# Editing a nanobody against a DUF721 domain-containing protein

The target is a DUF721 domain-containing protein from Betaproteobacteria.

Target sequence: MMCTLLPFTRVALGFPATTMPSPFRSPHVFSLEEAAGAAPTLAALQERIRQSDWCLQQIRPLMPAALRPHVVAGPLEDTDWCLLVRSTAASTKLRQLLPRFLERLTEQGAPIRTIRLKVQSPVR

Starting nanobody, numbered sequentially along the chain: QVQLVESGGGLVQAGGSLRLSCAASGSVSSIPNMGWYRQAPGKERELVAAIWVLGSSTYYADSVKGRFTISRDNAKNTVYLQMNSLKPEDTAVYYCAANLFNNDYKYWGQGTQVTVSS

The predicted pose of the binder on its target:
Amino acid sequence: MMCTLLPFTRVALGFPATTMPSPFRSPHVFSLEEAAGAAPTLAALQERIRQSDWCLQQIRPLMPAALRPHVVAGPLEDTDWCLLVRSTAASTKLRQLLPRFLERLTEQGAPIRTIRLKVQSPVR
Amino acid sequence: QVQLVESGGGLVQAGGSLRLSCAASGSVSSIPNMGWYRQAPGKERELVAAIWVLGSSTYYADSVKGRFTISRDNAKNTVYLQMNSLKPEDTAVYYCAANLFNNDYKYWGQGTQVTVSS
């Protein structure tokens, strides 16, 4: 599915283009997110980052050494894990390894069903 | 270090239910995930169910999906496997396992036998 880097609570509901919040009838979008459940806490987000890094550690030995600097752990949502890849060439090679990566993660008890690759150009 | 203590295995008739428990102690704050594995005689050990320790995301092998439920009691650092509608092919030694964030060590319980008779 989609690899997202943004917190769900700010953008997942998508505020309507209308920007006229009557103070306590229009901001129900903010209220609905708050009322719909606990937004991820900072601790919960940090834990997901740690879990994503841990997943990368499990599969890193399966990568050729030349590819490792081009791979960064990305968002982890439910059972969908995103790998961020710094070049298209690295992504092509890593895609061939994805079945082995998923097998290793399953052996290690990671609740991951899908690994997705996203090429992320450096920001300069 | 982490210690894992399993309980709840036993003999049950087909169609029955069992609930396995795995209590973790030691450096439990360093555990990202826990899972249940099983190994039947002559077969490779396979993951049955897994859970992220923080959060609610779970994984189930296709062979147990809809029949088994993994859950966690955060206050007790205990993971459960509720096994319903048991079949003879579920007969195996069931192992609890935990990983650590900061190393490659995987800790295993001693295993508990589950036997499902026809």

All structures here, and every gain, loss or tie, come from computation rather than measurement.

## Round 1: Ala50Ile/Asp104Glu

What happens when the nanobody takes Ala50Ile in CDR2 and Asp104Glu in CDR3? Predicted binding is greatly reduced. In the parent sequence, meaning the best design so far, Ala50 rests against Gly109 in a target loop, while Asp104 only grazes target Gln58. The variant has no reliable modelled pose. Isoleucine may crowd the loop, but the pairing prevents blaming either edit.

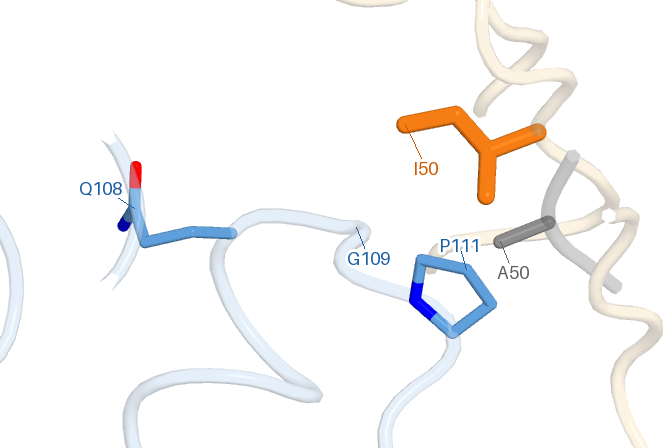
Ala50Ile near target Gln108, Gly109 and Pro111, with the old side chain gray, the new one orange and target residues blue. Throughout, dashed lines are the polar contacts of just the one model drawn; the text follows the consensus of the predictions, so the two can differ.

## Round 2: Ala50Phe

How does Ala50Phe fare on its own? It ranks worse, and its placement on the target is uncertain. Glycine has no side chain, so alanine's methyl group lies close to the target backbone at Gly109. An aromatic ring probably needs more room than that approach allows.

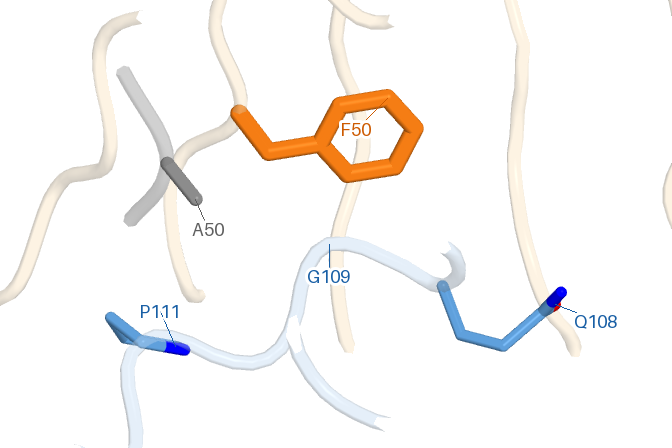
Ala50Phe beside target Gln108, Gly109 and Pro111.

## Round 3: Asn99Leu

What does Asn99Leu do in CDR3? The calculation strongly disfavors it. Asn99 lies against Trp54 on a target helix and hydrogen-bonds to the backbone of target Gln108. Leucine is similar in size but cannot make that side-chain bond. Although no dependable pose emerges, the result suggests that the polar amide matters.

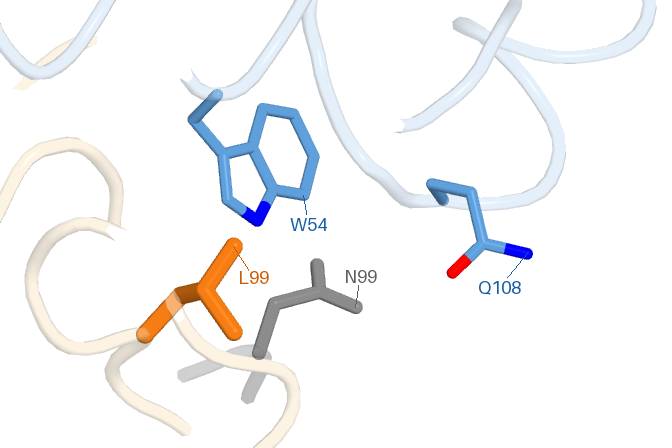
Asn99Leu with target Trp54 and Gln108.

## Round 4: Asn99Ser/Asp104Glu

Where does Asn99Ser/Asp104Glu stand against the parent sequence? It ranks worse, without a trustworthy pose. Serine can hydrogen-bond, but may be too short to reach both target Trp54 and Gln108 as asparagine does. Glu104 lengthens a residue at the fringe of the interface, and its share of the loss is unknown.

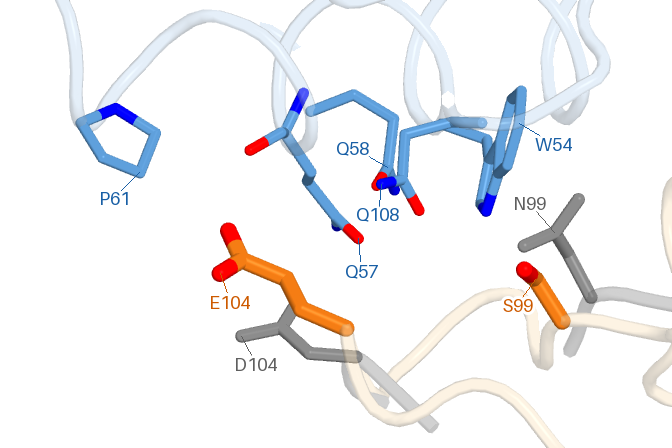
Asn99Ser/Asp104Glu near target Trp54, Gln58 and Gln108.

## Round 5: Ser57Asn/Thr58Ile

How do the neighboring CDR2 edits Ser57Asn/Thr58Ile perform? Together they are expected to hurt. Ser57 packs against and hydrogen-bonds to Asp78 in a target loop, whereas Asn57 bonds to that residue's backbone and loses the packing. Binder position 58 only brushes target Thr79 and Pro111 with either side chain. A poorer fit at Asp78 is plausible, though Ile58 could also contribute.

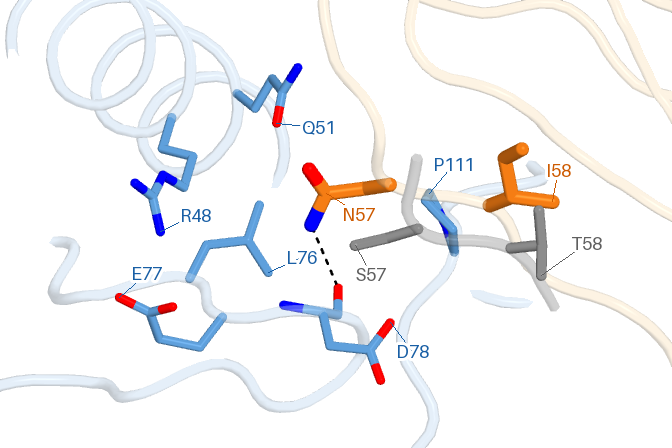
Ser57Asn/Thr58Ile near target Leu76, Asp78 and Pro111.

## Round 6: Val53Ser

Does Val53Ser in CDR2 make a difference? Predicted binding is essentially unchanged. Valine and serine both make only glancing contact with target Gln51, which may explain the tolerance. Elsewhere, binder Tyr59 and Tyr60 lose their contacts with target Arg113 at no evident cost. The parent sequence stays as it is.

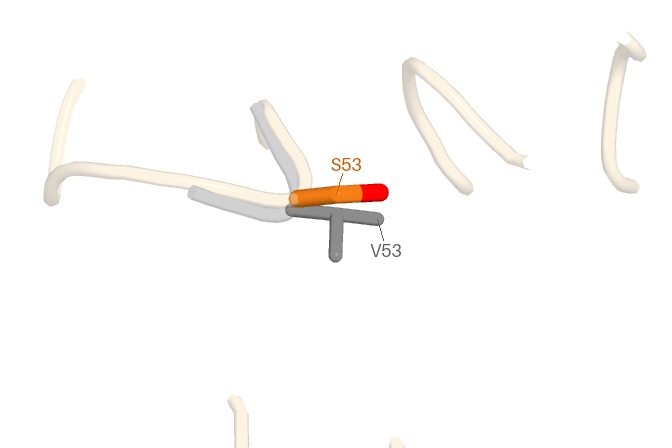
Val53Ser, with no target residue close enough to be drawn.

## Round 7: Asn99Ala/Phe101Tyr

What follows from Asn99Ala/Phe101Tyr in CDR3? The pair ranks much worse, and the variant cannot be placed with confidence. Alanine removes the amide that bonds to target Gln108. Tyrosine adds a hydroxyl to the ring that lies against target Arg50 and Trp54. Losing Asn99 is a likely cause, given round 3, but the effects are not separated here.

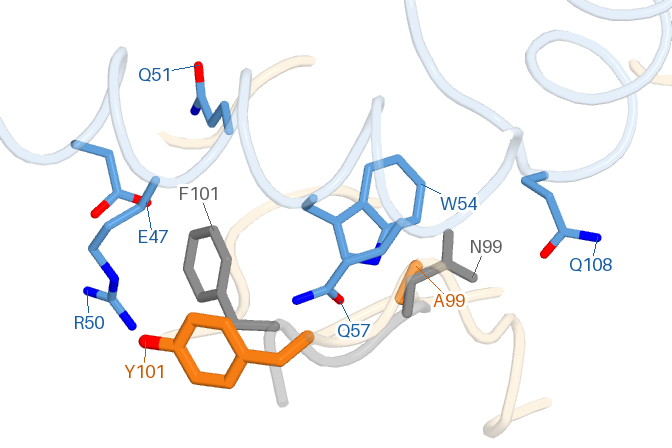
Asn99Ala/Phe101Tyr laid onto the earlier design's pose, near target Arg50, Trp54 and Gln108.

## Round 8: Asn99Asp/Lys106Thr

How does the calculation treat Asn99Asp/Lys106Thr? It strongly disfavors the pair and finds no convincing pose. In the parent sequence, both CDR3 residues hydrogen-bond to the backbone of target Gln108, and Lys106 also packs against that residue. Aspartate keeps asparagine's shape but cannot donate a side-chain hydrogen bond, and threonine has much less reach than lysine. Either could loosen the hold on this helix end.

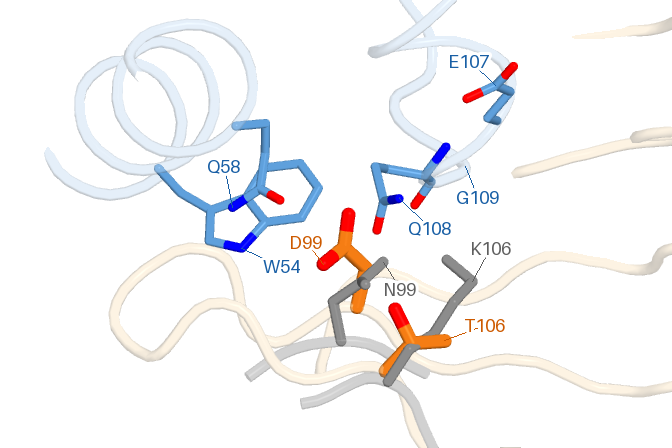
Asn99Asp/Lys106Thr laid onto the earlier design's pose, near target Trp54, Glu107 and Gln108.

## Round 9: Ser57Lys

What is the effect of Ser57Lys? It is expected to hurt a great deal. A positive charge might seem a natural partner for target Asp78, yet no reliable pose appears. Serine already touches that residue, so a long lysine may overshoot it or crowd the loop.

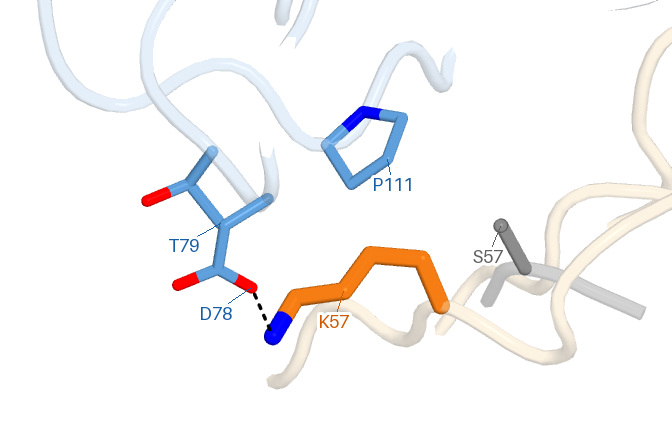
Ser57Lys with target Asp78, Thr79 and Pro111.

## Round 10: Ser57Arg

And Ser57Arg? Predicted binding is again sharply reduced, and the pose is uncertain. Arginine often pairs well with aspartate, but it is far bulkier than the serine that fits against target Asp78. The two basic substitutions suggest that compactness matters more here than opposite charge.

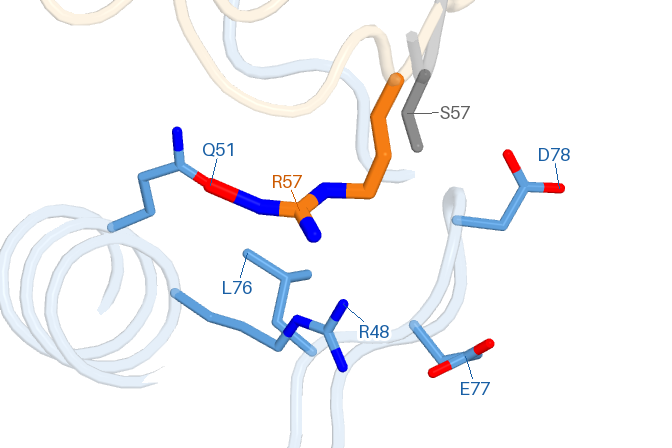
Ser57Arg near target Arg48, Glu77 and Asp78.

## Round 11: Ala50Val/Phe101Ile

How does Ala50Val/Phe101Ile compare with the parent sequence? It ranks far worse and yields no credible pose. Valine adds bulk facing target Gly109, while isoleucine removes the flat ring that meets target Arg50 and Trp54. Either may be responsible, although every larger residue tried at binder position 50 has accompanied a loss.

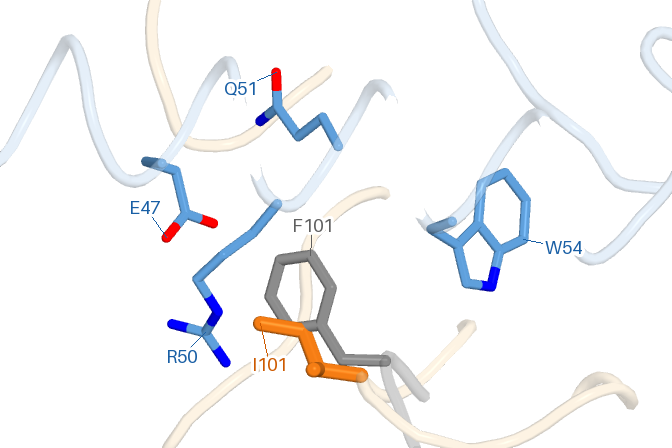
Phe101Ile laid onto the earlier design's pose, near target Arg50, Gln51 and Trp54.

## Round 12: Val53Ser/Ser57Arg

What comes of combining Val53Ser/Ser57Arg? The calculation disfavors the combination. Ser53 was neutral alone, so replacing the small partner of target Asp78 is the likelier cause. The loss is milder than with Arg57 alone, but without a dependable pose, contacts cannot explain the difference.

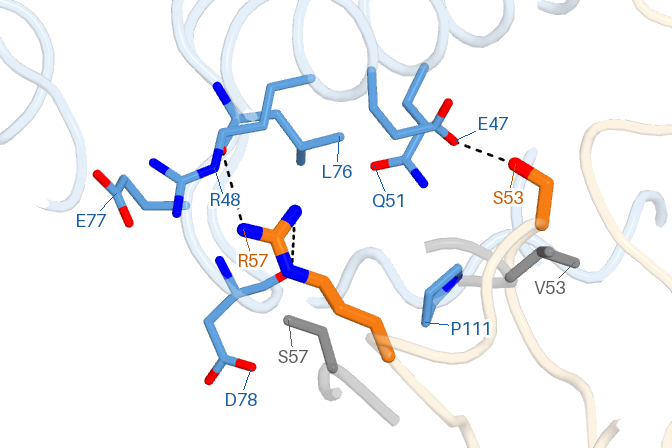
Val53Ser/Ser57Arg near target Gln51, Leu76 and Asp78.

## Round 13: Lys106Gln

What does Lys106Gln do by itself? Predicted binding is greatly improved, and this variant becomes the parent sequence. Lys106 packs against target Gln108 and bonds to its backbone, whereas Gln106 bonds to the backbone of target Glu107. Binder Asn99 also shifts its hydrogen bond from the backbone of Gln108 to its side chain. The neutral amide may let both CDR3 residues settle into a better arrangement around the end of this helix.

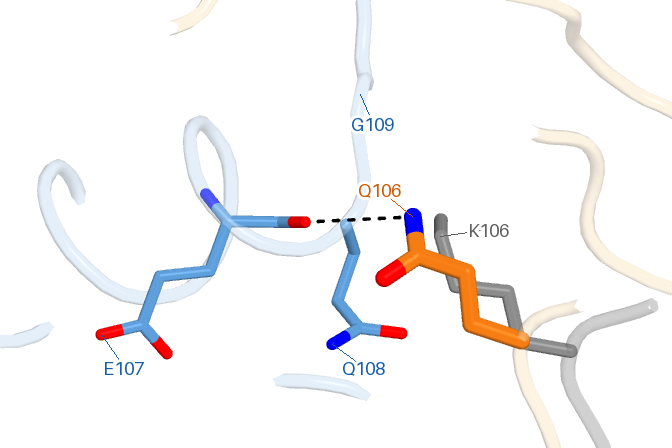
Lys106Gln with target Glu107, Gln108 and Gly109.

## Round 14: Ser57Thr/Tyr59Ile

How does Ser57Thr/Tyr59Ile fare in CDR2, with Gln106 in place? It is expected to help, and both edits are carried forward. Thr57 keeps the packing against target Asp78 but drops the hydrogen bond that Ser57 makes to its backbone in the parent sequence. Ile59 touches target Pro111 and Arg113, as tyrosine does, and adds Ile112.

Binder Tyr37 gains packing on target Glu107. Meanwhile, binder Leu47 loses contact with target Gly109, Ala50 with target Pro111, and Tyr60 its backbone bond to target Arg113. A closer nonpolar fit along the loop may outweigh these losses, but neither edit can take sole credit.

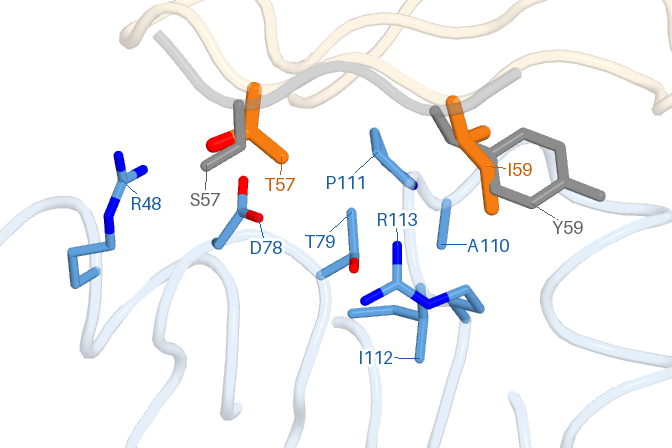
Ser57Thr/Tyr59Ile near target Asp78, Pro111, Ile112 and Arg113.

## Round 15: Ile59Tyr/Phe101Tyr

What if Ile59Tyr/Phe101Tyr puts tyrosine at both positions? Predicted binding is about unchanged, so the parent sequence is kept. Tyr59 gives up target Ile112, while the Leu47, Ala50 and Tyr60 contacts lost in round 14 return. Tyr101 still lies against target Arg50 and Trp54 and adds a hydrogen bond to target Glu47, but binder Leu100 loses its backbone bond to Trp54. These exchanges may cancel. The tolerance of Tyr101 here also points toward Asn99Ala as the trouble in round 7.

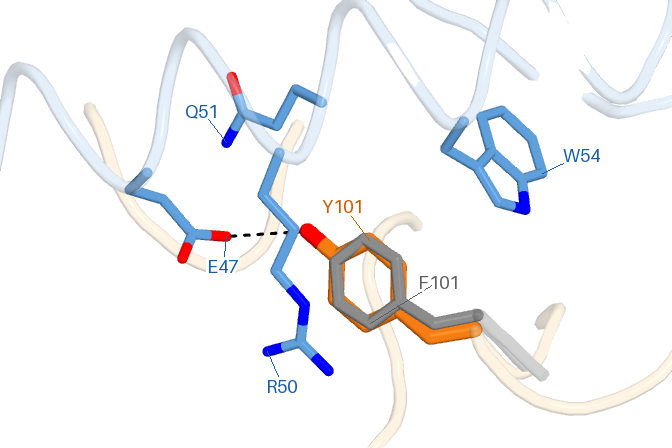
Phe101Tyr with target Glu47, Arg50, Gln51 and Trp54.

## Round 16: Leu54Val/Asn103Ser

Does Leu54Val/Asn103Ser shift the ranking? It ranks about level with the parent sequence and is not adopted. In CDR2, Val54 preserves leucine's packing on target Glu47 and backbone bond to target Gln51, and adds contact with target Ala44. In CDR3, Asn103 has no steady partner, and Ser103 only skims target Trp54 and Gln58. Binder Trp52 gains target Ala110, while Tyr37 loses its packing on target Glu107. These small adjustments appear to balance.

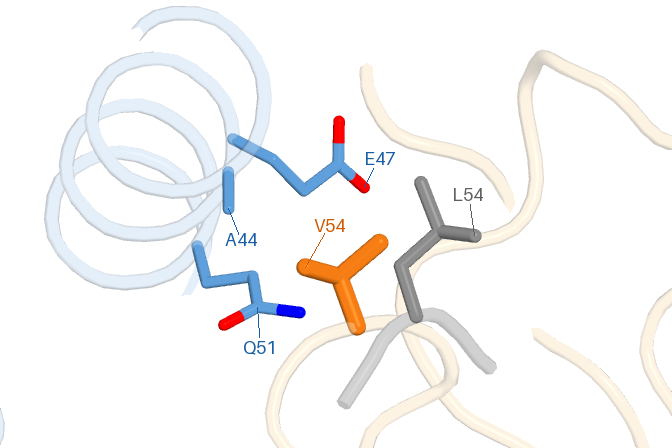
Leu54Val with target Ala44, Glu47 and Gln51.

## What the predictions favor against this target

The best design comes from round 14 and carries Ser57Thr/Tyr59Ile/Lys106Gln. It ranks far better than the start, and its interface is predicted with confidence.

Final nanobody: QVQLVESGGGLVQAGGSLRLSCAASGSVSSIPNMGWYRQAPGKERELVAAIWVLGSTTIYADSVKGRFTISRDNAKNTVYLQMNSLKPEDTAVYYCAANLFNNDYQYWGQGTQVTVSS

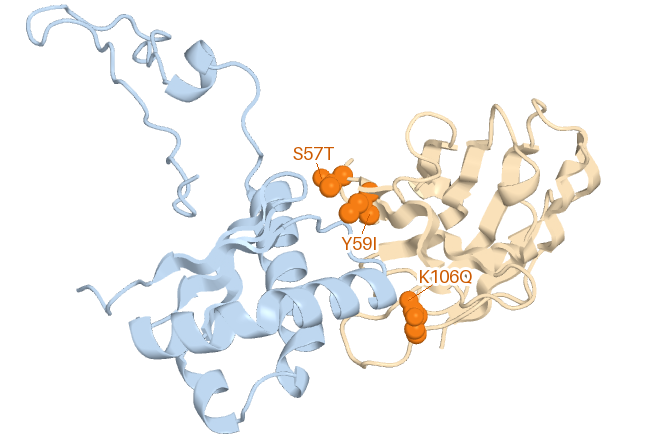
The final complex, with the target pale blue, the binder pale orange and side chains that differ from the start as orange spheres.

The modelled interface centers on target Trp54, which meets binder Pro32, Asn33, Trp52, Asn99, Leu100 and Phe101. Binder Trp52 also reaches target Gln51, Cys55, Leu76 and Pro111, though it was never varied. At binder position 101, an aromatic ring appears suitable, whether phenylalanine or tyrosine.

Along target Glu107 to Gly109, the predictions favor neutral hydrogen-bonding side chains. Glutamine at binder position 106 gives the clearest gain, and every variant lacking Asn99 ranks worse. Binder Asn33 and Tyr37, both untested, add bonds to the backbone of this stretch.

Against the target's loops, the predictions favor a close fit: alanine at binder position 50 facing Gly109, serine or threonine at 57 facing Asp78, and isoleucine or tyrosine at 59 along Pro111 to Arg113. Binder positions 53, 54 and 103 tolerate the substitutions tried, with no predicted gain. The changes to avoid are added bulk at 50, loss of the amide at 99, and long basic side chains at 57, however inviting the nearby negative charge looks.